Side-chain requirements of a nanobody against a cyclic nucleotide-binding domain

The starting design is a 116-residue nanobody modelled against a cyclic nucleotide-binding domain-containing protein from Dermacoccaceae.

Target sequence: MSSAQLKQILAGIDLFTGLSPAAIAQIAESGSNFRSGPGSNVITEGSKDSGLRVVLQGSANVVVGGEDRGQIGVGDYVGELSMIDGAPRSATITAGPEGVETFALSPMAFMPLVRNDGDIAAALLKTLVARLRKVEAAQK

Starting nanobody: QLQLVESGGGLVQAGGSMRLSCAASGSISGYLMGWHRQAPGKQRELVAAILDGVTIYDDSVKGRFTISRDNTKNTVYLQMNSLKVEDTAVYYCARINIFSIETVYWGQGTQVTVSS

Predicted structure:
């Protein structure tokens, strides 16, 4: 995957709405690409995988608590999967029939960018709050 | 497991002030921390949030409420000034992963009652 293609996919993610091209480039440089063969685990339910995983090529299947949640493809992403008492269940992500290439970004790699640039922090916080409000409204 | 324990609630007269605290049993660094409230018969709503040093507020509390954090104590605060009767609610502390906002750690809540 070219650097330009990666940045274009990242710029399309709603989490990164309002970030500058320079910020997107820093994010792209802070993460890593991984290839997973057909059917292999990308993220295992119950693991402490804290971070962002974006599908760059191919597809992946999402299973939560043993229930199939469907497929994700190019430009889709999943966040941190955490196990907490009384909390939402984590997911297992497995590569689709042709495998999957993903971009991974840990909080340890991401948070220095947020701490060092108040404009990144402000734009991200605005997006996160808007998403939280949508989740709260959907819980009616 | 992470525990969030709110304190500082109680009864206060309209126009008064109150400070809520939320003590976390683990690190809050790198997380979005929030205060939510739920009035009787209403849905829980976000009041204020803080990511690192940047804050955002619901329009109904702007200028009256201030969220802050102390990472050395793993504690988040909500300073509430010029309180109104409509601020009456159970206030909940939340720790939110920015990459998985549907996964929220909640505290048990602290009651704030504002009397006229």
């Amino acid at each position: 995957m070219s650097s330009a293609q990666l940045k274009q996919i990242l710029a399309g993610i709603d989490l990164f709405t309002g970030l500058s091209p320079a910020a997107i480039a820093q994010i792209a440089e802070s993460g890593s690409n991984f290839r997973s063969g057909p059917g292999s685990n990308v993220i295992t339910e119950g693991s402490k995988d804290s971070g962002l995983r974006v599908v760059l090529q191919g597809s992946a299947n999402v299973v939560v608590g043993g229930e199939d949640r469907g497929q994700i493809g190019v430009g889709d992403y999943v966040g941190e999967l955490s196990m907490i008492d009384g909390a939402p269940r984590s997911a297992t992500i497995t590569a689709g029939p042709e495998g999957v290439e993903t971009f991974a970004l840990s909080p340890m790699a991401f948070m220095p960018l947020v701490r060092n640039d108040g404009d990144i922090a402000a734009a991200l916080l605005k997006t996160l709050v808007a998403r939280l409000r949508k989740v709260e409204a959907a819980q009616k | 497991q992470l525990q969030l324990v709110e304190s500082g609630g109680g009864l206060v007269q309209a126009g008064g002030s109150m400070r809520l605290s939320c003590a976390a049993s683990g690190s809050i660094s790198g997380y979005l921390m929030g205060w939510h409230r739920q009035a009787p018969g209403k849905q829980r709503e976000l009041v204020a949030a803080i990511l690192d040093g940047v804050t955002i507020y619901d329009d109904s509390v702007k200028g009256r409420f201030t969220i802050s954090r102390d990472n050395t104590k793993n504690t988040v605060y909500l300073q509430m000034n010029s309180l109104k009767v409509e601020d009456t609610a159970v206030y909940y502390c939340a720790r939110i992963n920015i990459f998985s906002i549907e996964t929220v750690y909640w505290g048990q809540g602290t009651q704030v009652t504002v009397s006229s």

Residues are numbered sequentially along each chain, not by an antibody scheme. The nanobody's second complementarity-determining region (CDR2) lies against a helical, mostly nonpolar target surface that includes Ala121, Leu125 and Val129. CDR3 reaches from target Leu132 to the strand and loop around target Gly79 and Glu80. Binder Leu32 in CDR1 meets target Leu128, and framework His36 hydrogen-bonds to target Glu136.

All structures are computed, and each change in binding reflects a model's assessment of the interface rather than a measurement. Each step makes substitutions in the parent, the best nanobody so far, and they are carried forward only if predicted binding improves.

(1) Leucine 51 to tyrosine is combined with tyrosine 105 to phenylalanine. Binder Leu51 rests against target Val114 and Leu124, while Tyr105 in CDR3 only grazes target Met83. With both substitutions, predicted affinity falls sharply. The model cannot place the variant reliably, so its contacts are unknown. A tyrosine may crowd the helical surface, although the loss of the hydroxyl at position 105 could also contribute.

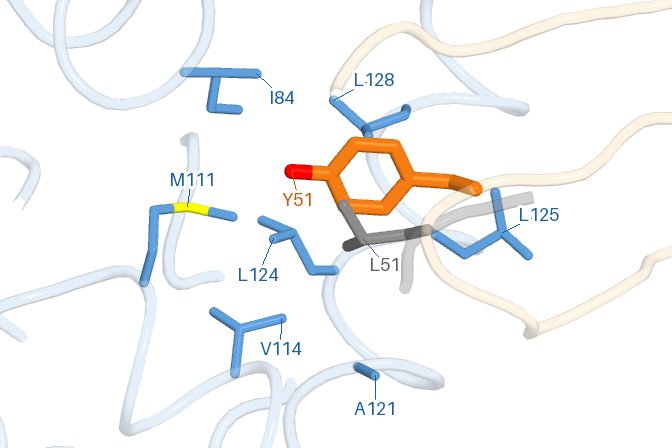
Leucine 51 to tyrosine, with the old side chain gray, the new one orange and target residues, including Val114, Leu124 and Leu125, blue. Here and below, any dashes link polar atoms that lie close in one sampled model; a bond that most other predictions lack is treated as absent in the text.

(2) Aspartate 58 to lysine accompanies serine 100 to threonine. In the parent, Asp58 forms a salt bridge with target Arg133, and Ser100 lies against target Gly79 and Glu80. Should the binder carry this pair, its affinity is expected to fall. No dependable pose emerges. Lysine would set a positive charge beside the arginine, and the branched threonine may fit poorly, but their effects cannot be separated.

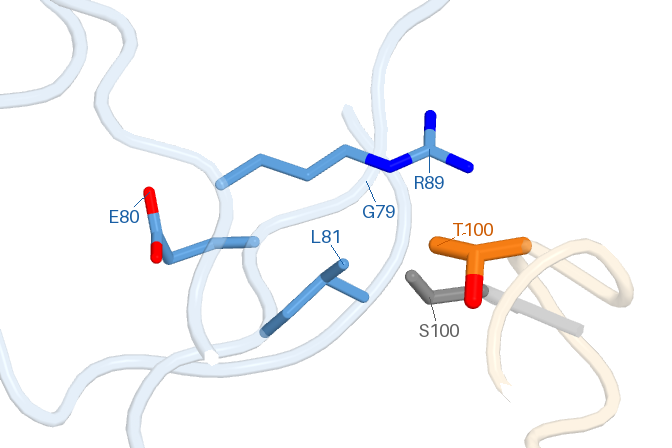
Serine 100 to threonine, beside target Gly79, Glu80, Leu81 and Arg89.

(3) Threonine 103 to glycine alters a CDR3 residue with no consistent target contact. The variant is predicted to be affinity-lowering, and its placement is uncertain. Contacts do not explain the loss; glycine may make the loop more flexible and so more costly to order on binding.

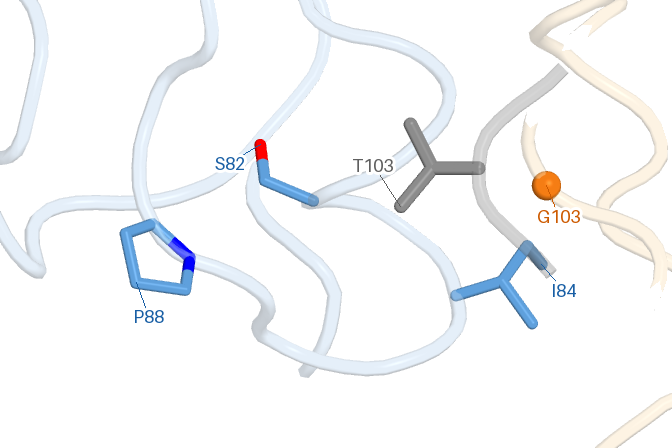
Threonine 103 to glycine, with target Ser82, Ile84 and Pro88.

(4) Asparagine 97 to arginine replaces a CDR3 residue that hydrogen-bonds to target Glu80. The change seems to hurt modelled binding, and no clear arrangement of the complex results. Although arginine could in principle pair with glutamate, it may be too long for a site that accommodates a compact amide.

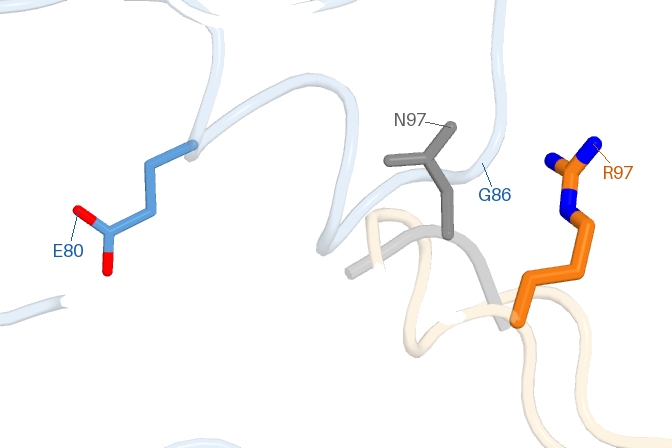
Asparagine 97 to arginine, near target Glu80 and Gly86.

(5) Isoleucine 96 to aspartate changes a CDR3 side chain that leans on target Leu132. Placed in the parent, it appears highly unfavorable to predicted binding. The new contacts cannot be assigned. A likely reason for the loss is that aspartate gives up hydrophobic packing and would have to shed water beside a leucine that cannot compensate its charge.

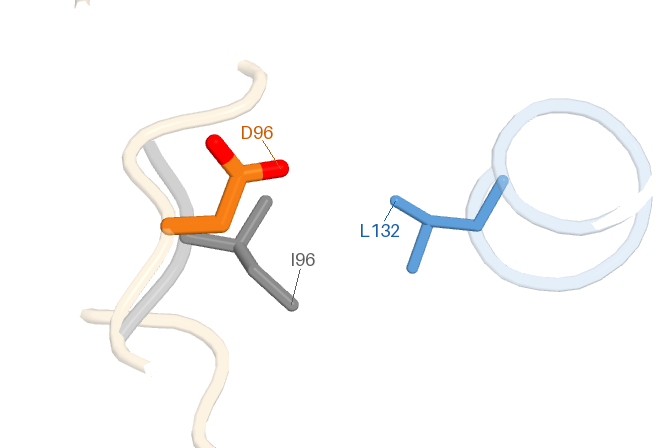
Isoleucine 96 to aspartate, laid onto the parent's pose beside target Leu132.

(6) Valine 104 to methionine lengthens a CDR3 residue that does not steadily touch the target. The computed consequence for complex formation is a loss, with no trustworthy pose. The contacts offer no explanation, though the branched valine may help to shape the base of the loop.

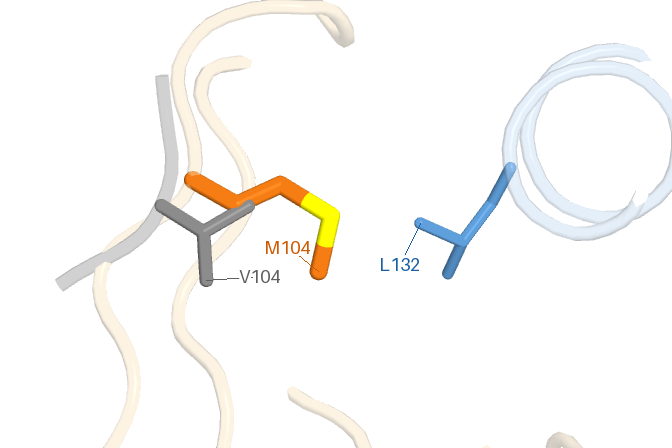
Valine 104 to methionine, shown with target Leu132.

(7) Isoleucine 98 to proline is paired with threonine 103 to aspartate. Binder Ile98 sits against target Phe110 and Leu128, whereas binder Thr103 has no regular partner. With these substitutions, affinity is predicted to decrease. The binding geometry is unresolved. Proline could reduce nonpolar contact and distort the backbone, but the added charge may share responsibility.

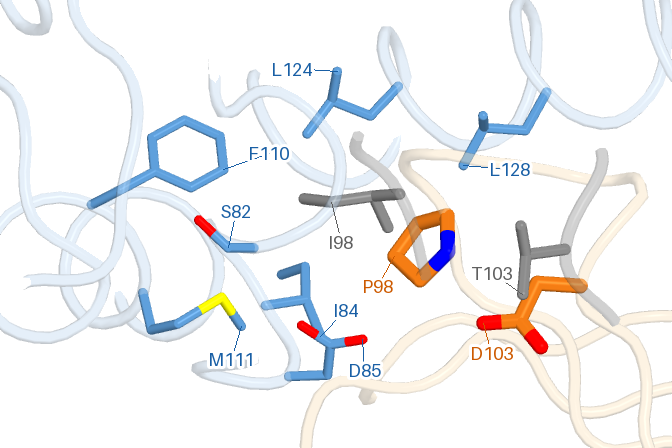
Isoleucine 98 to proline and threonine 103 to aspartate, with target Ser82, Asp85, Phe110 and Leu128.

(8) Isoleucine 101 to tryptophan comes with tyrosine 105 to isoleucine. The parent's Ile101 contacts target Arg131 and Leu132, and its Tyr105 brushes target Met83. If the binder carries both, its modelled affinity falls. The model settles on no convincing pose. The indole may be too bulky to lie against the helix, although this step does not isolate it.

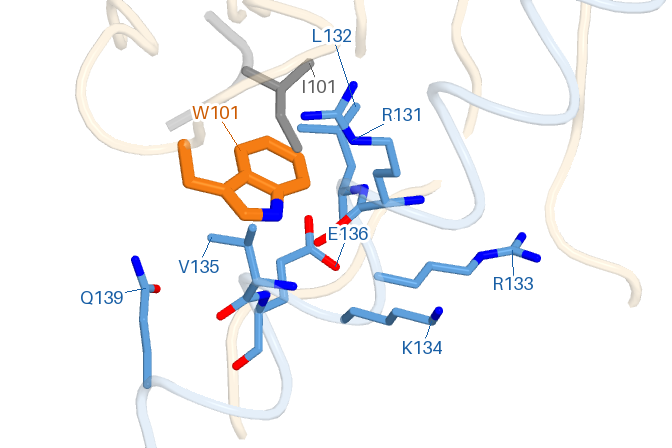
Isoleucine 101 to tryptophan, laid onto the parent's pose near target Arg131, Leu132 and Val135.

(9) Isoleucine 101 to methionine is joined by threonine 103 to histidine. Of the original residues, only the isoleucine steadily engages the target, at Arg131 and Leu132. The variant is predicted to be roughly affinity-preserving, and the parent stays. Binder Met101 keeps the same partners, and binder His103 now meets target Leu81 and Met83. Flexible methionine plausibly stands in for isoleucine, though a cost at one position could mask a benefit at the other.

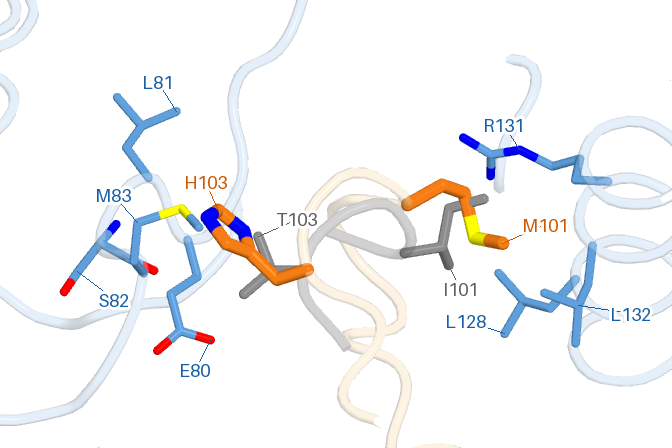
Isoleucine 101 to methionine and threonine 103 to histidine, with target Leu81, Met83, Arg131 and Leu132.

(10) Phenylalanine 99 to leucine alters a CDR3 residue nestled among target Leu15, Gly51, Leu52, Gly79, Pro107 and Phe110. Its backbone also hydrogen-bonds to that of target Gly79. In the model, the substitution seems to hurt binding and leaves the pose in doubt. Leucine is still hydrophobic, but it probably lacks the reach and flat surface needed to fill this pocket.

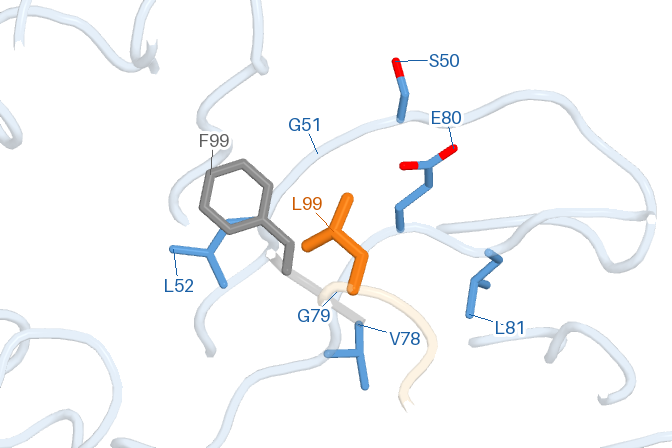
Phenylalanine 99 to leucine, laid onto the parent's pose among target Gly51, Leu52 and Gly79.

(11) Glycine 30 to lysine and alanine 49 to tyrosine enlarge small residues in CDR1 and CDR2. The glycine makes only glancing contact with target Met111, as does the alanine with target Leu125 and Val129. Introduced together, the substitutions appear unfavorable to computed binding. No reliable contacts can be read. There may be too little room for a tyrosine ring, or CDR1 may depend on the backbone freedom of glycine.

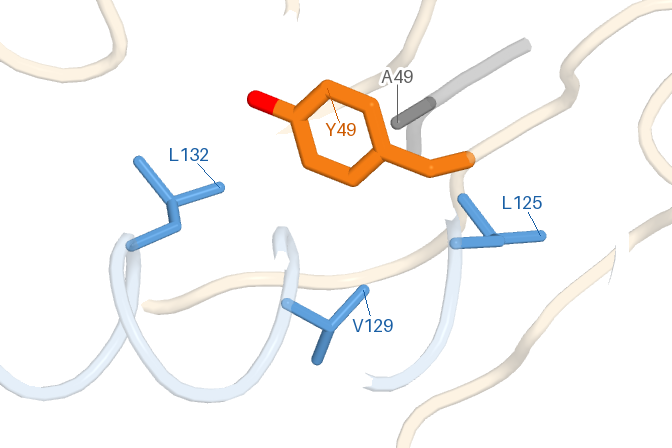
Alanine 49 to tyrosine, with target Leu125, Val129 and Leu132.

(12) Aspartate 58 to tyrosine is combined with phenylalanine 99 to methionine. The aspartate pairs with target Arg133, and the phenylalanine occupies the pocket by target Leu52 and Phe110. In this case, affinity is expected to decrease greatly. The complex is poorly defined. Removing the salt bridge and the aromatic ring together probably weakens separate anchors, in keeping with steps 2 and 10.

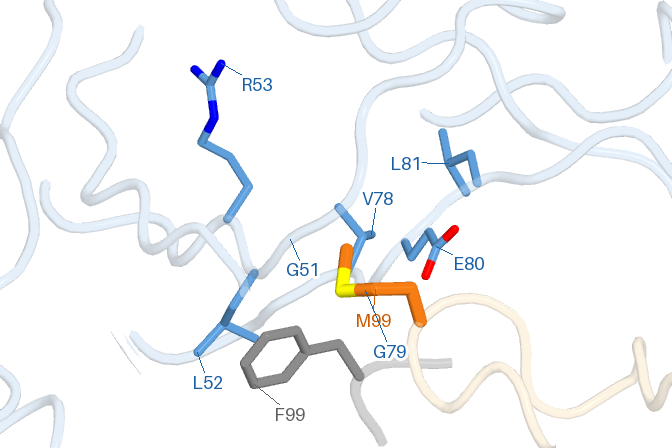
Phenylalanine 99 to methionine, laid onto the parent's pose near target Gly51, Leu52 and Gly79.

(13) Serine 100 to glycine accompanies tyrosine 105 to arginine. The serine adjoins target Gly79 and Glu80, and the tyrosine skims target Met83. Should the binder carry both, its predicted affinity drops steeply, and the model finds no secure placement. A looser loop or the new charge could be responsible. Every variant altering binder Tyr105 has fared worse, but always alongside another substitution.

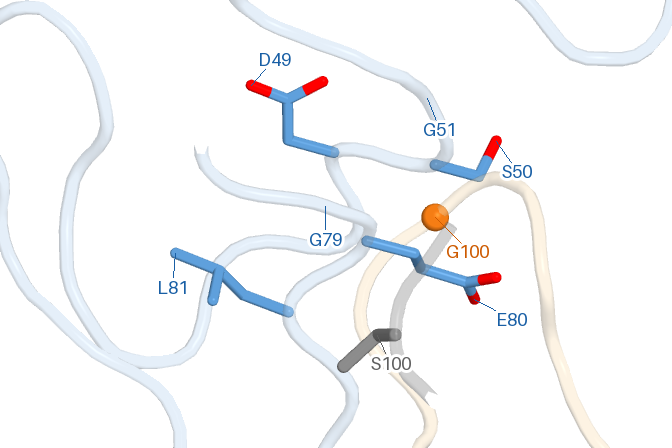
Serine 100 to glycine, laid onto the parent's pose by target Gly79, Glu80 and Leu81.

(14) Glutamate 102 to methionine removes a CDR3 charge that has no stable partner on the target. The model classes the variant as affinity-lowering and leaves its orientation uncertain. Direct contacts do not account for this, so an effect on the loop itself is possible.

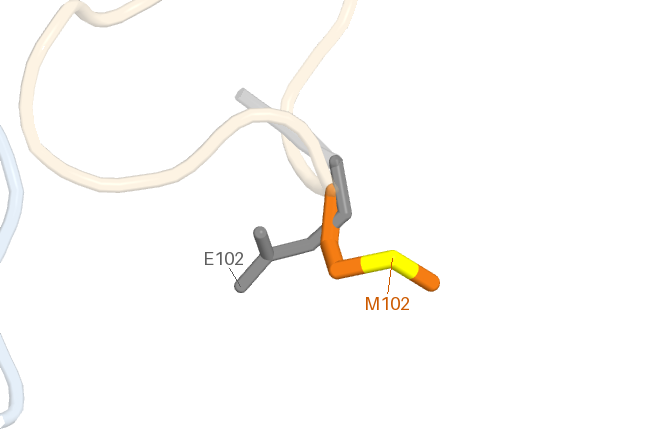
Glutamate 102 to methionine, with no target residue near enough to be drawn.

(15) Isoleucine 101 to tyrosine, made alone, replaces the side chain lying along target Arg131 and Leu132. The change seems to impair predicted binding. Without a credible pose the reason is tentative, but the result agrees with the tryptophan variant in suggesting that this site accepts aromatic rings poorly.

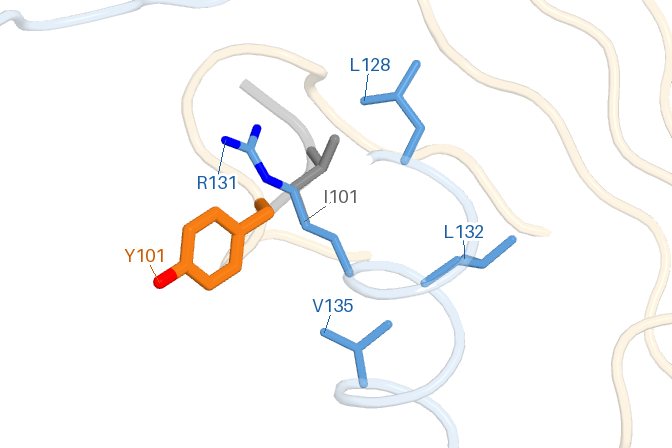
Isoleucine 101 to tyrosine, with target Leu128, Arg131, Leu132 and Val135.

(16) Isoleucine 101 to valine shortens the same neighbor of target Arg131 and Leu132, while glutamate 102 to arginine reverses a charge with no lasting target contact. In the parent, the pair appears unfavorable to modelled binding. The resulting interface cannot be described with confidence. Valine may be too short, but step 14 suggests that losing the glutamate could suffice. The starting design remains the parent.

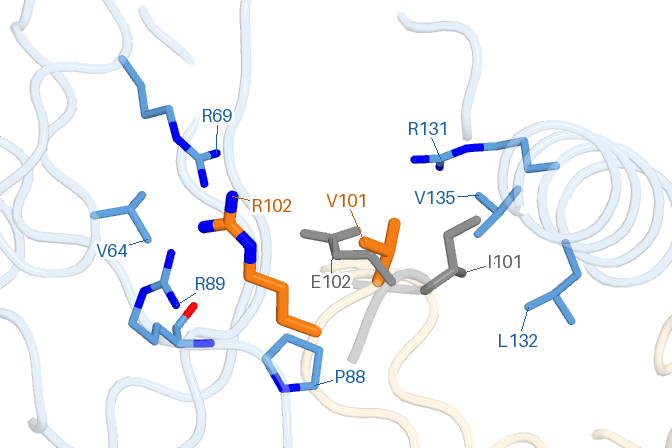
Isoleucine 101 to valine and glutamate 102 to arginine, laid onto the parent's pose with target Arg69, Arg89, Arg131 and Leu132.

(17) Valine 54 to alanine trims a CDR2 residue that faces target Ala121, Ala122 and Leu125. The predicted consequence for complex formation is a large gain, and the variant becomes the parent. Binder Ala54 retains those neighbors, while binder Leu51 gains contact with target Leu125, and binder Tyr31 and Phe99 both reach target Leu81. The smaller side chain probably lets the nanobody settle more closely against the helix, improving the fit well beyond the substituted position.

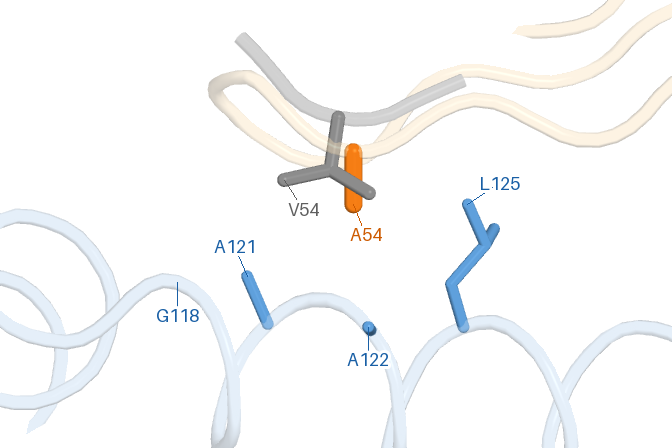
Valine 54 to alanine, facing target Gly118, Ala121, Ala122 and Leu125.

(18) Aspartate 52 to valine and tyrosine 57 to aspartate are made in the parent carrying Ala54. Binder Asp52 lies against target Arg115, and binder Tyr57 has no persistent target contact. With this pair, affinity is predicted to increase, and both substitutions are kept. Binder Val52 touches target Val114 as well as Arg115, while binder Asp57 still lacks a steady partner. Binder Ile101 also regains the contact with target Leu132 seen in the starting design. Added nonpolar packing by the valine is a plausible cause, but neither substitution is tested alone.

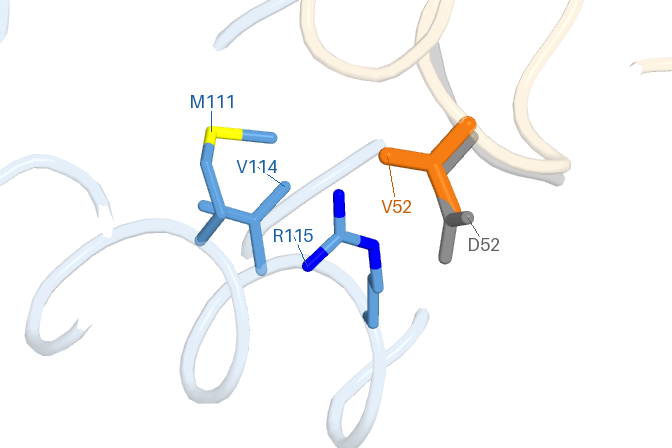
Aspartate 52 to valine, beside target Met111, Val114 and Arg115.

The best design overall carries aspartate 52 to valine, valine 54 to alanine and tyrosine 57 to aspartate. It is predicted to bind far better than the starting design, although its modelled interface is only moderately certain.

Final nanobody: QLQLVESGGGLVQAGGSMRLSCAASGSISGYLMGWHRQAPGKQRELVAAILVGATIDDDSVKGRFTISRDNTKNTVYLQMNSLKVEDTAVYYCARINIFSIETVYWGQGTQVTVSS

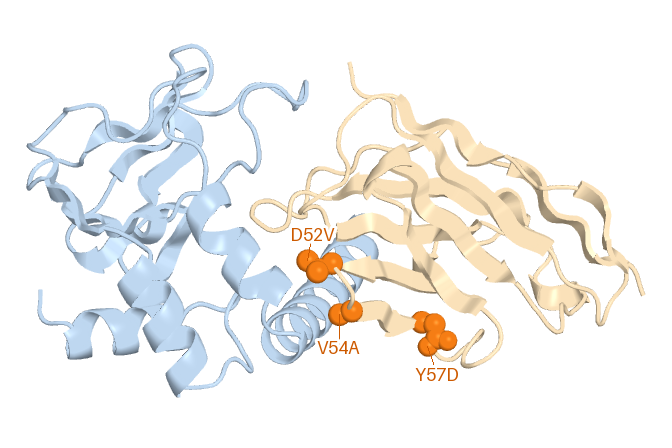
The final complex, with the target pale blue, the binder pale orange and the side chains that differ from the start as orange spheres.

The predictions favor a binder that meets the target's helices with modestly sized nonpolar side chains. The clearest preference is for alanine over valine at binder position 54, flanked by Leu51 and Ile56, while binder Val52 and Asp57 are supported only as a pair. In CDR3, the favored residues are aromatic Phe99 for the pocket by target Leu52 and Phe110, hydrophobic Ile96 and Ile98, and isoleucine, or perhaps methionine, at position 101.

Polar contacts complete the final model. Binder Asp58 and Arg95 form salt bridges with target Arg133 and Asp85, respectively, and the compact binder Asn97 now hydrogen-bonds to the backbone of target Gly79. Binder Ser29, Tyr31 and His36 hydrogen-bond to target Arg115, Asp85 and Glu136, though no step tests them.

On the binder, the predictions argue against aspartate at position 96, arginine at 97, a smaller, nonaromatic side chain at 99 and an aromatic one at 101. Paired substitutions also cast doubt on added bulk at 49 or 51 and on replacing Asp58. Positions 102 to 104 call for similar care, since substitutions there can lower predicted affinity even though the original residues make no steady contact with the target.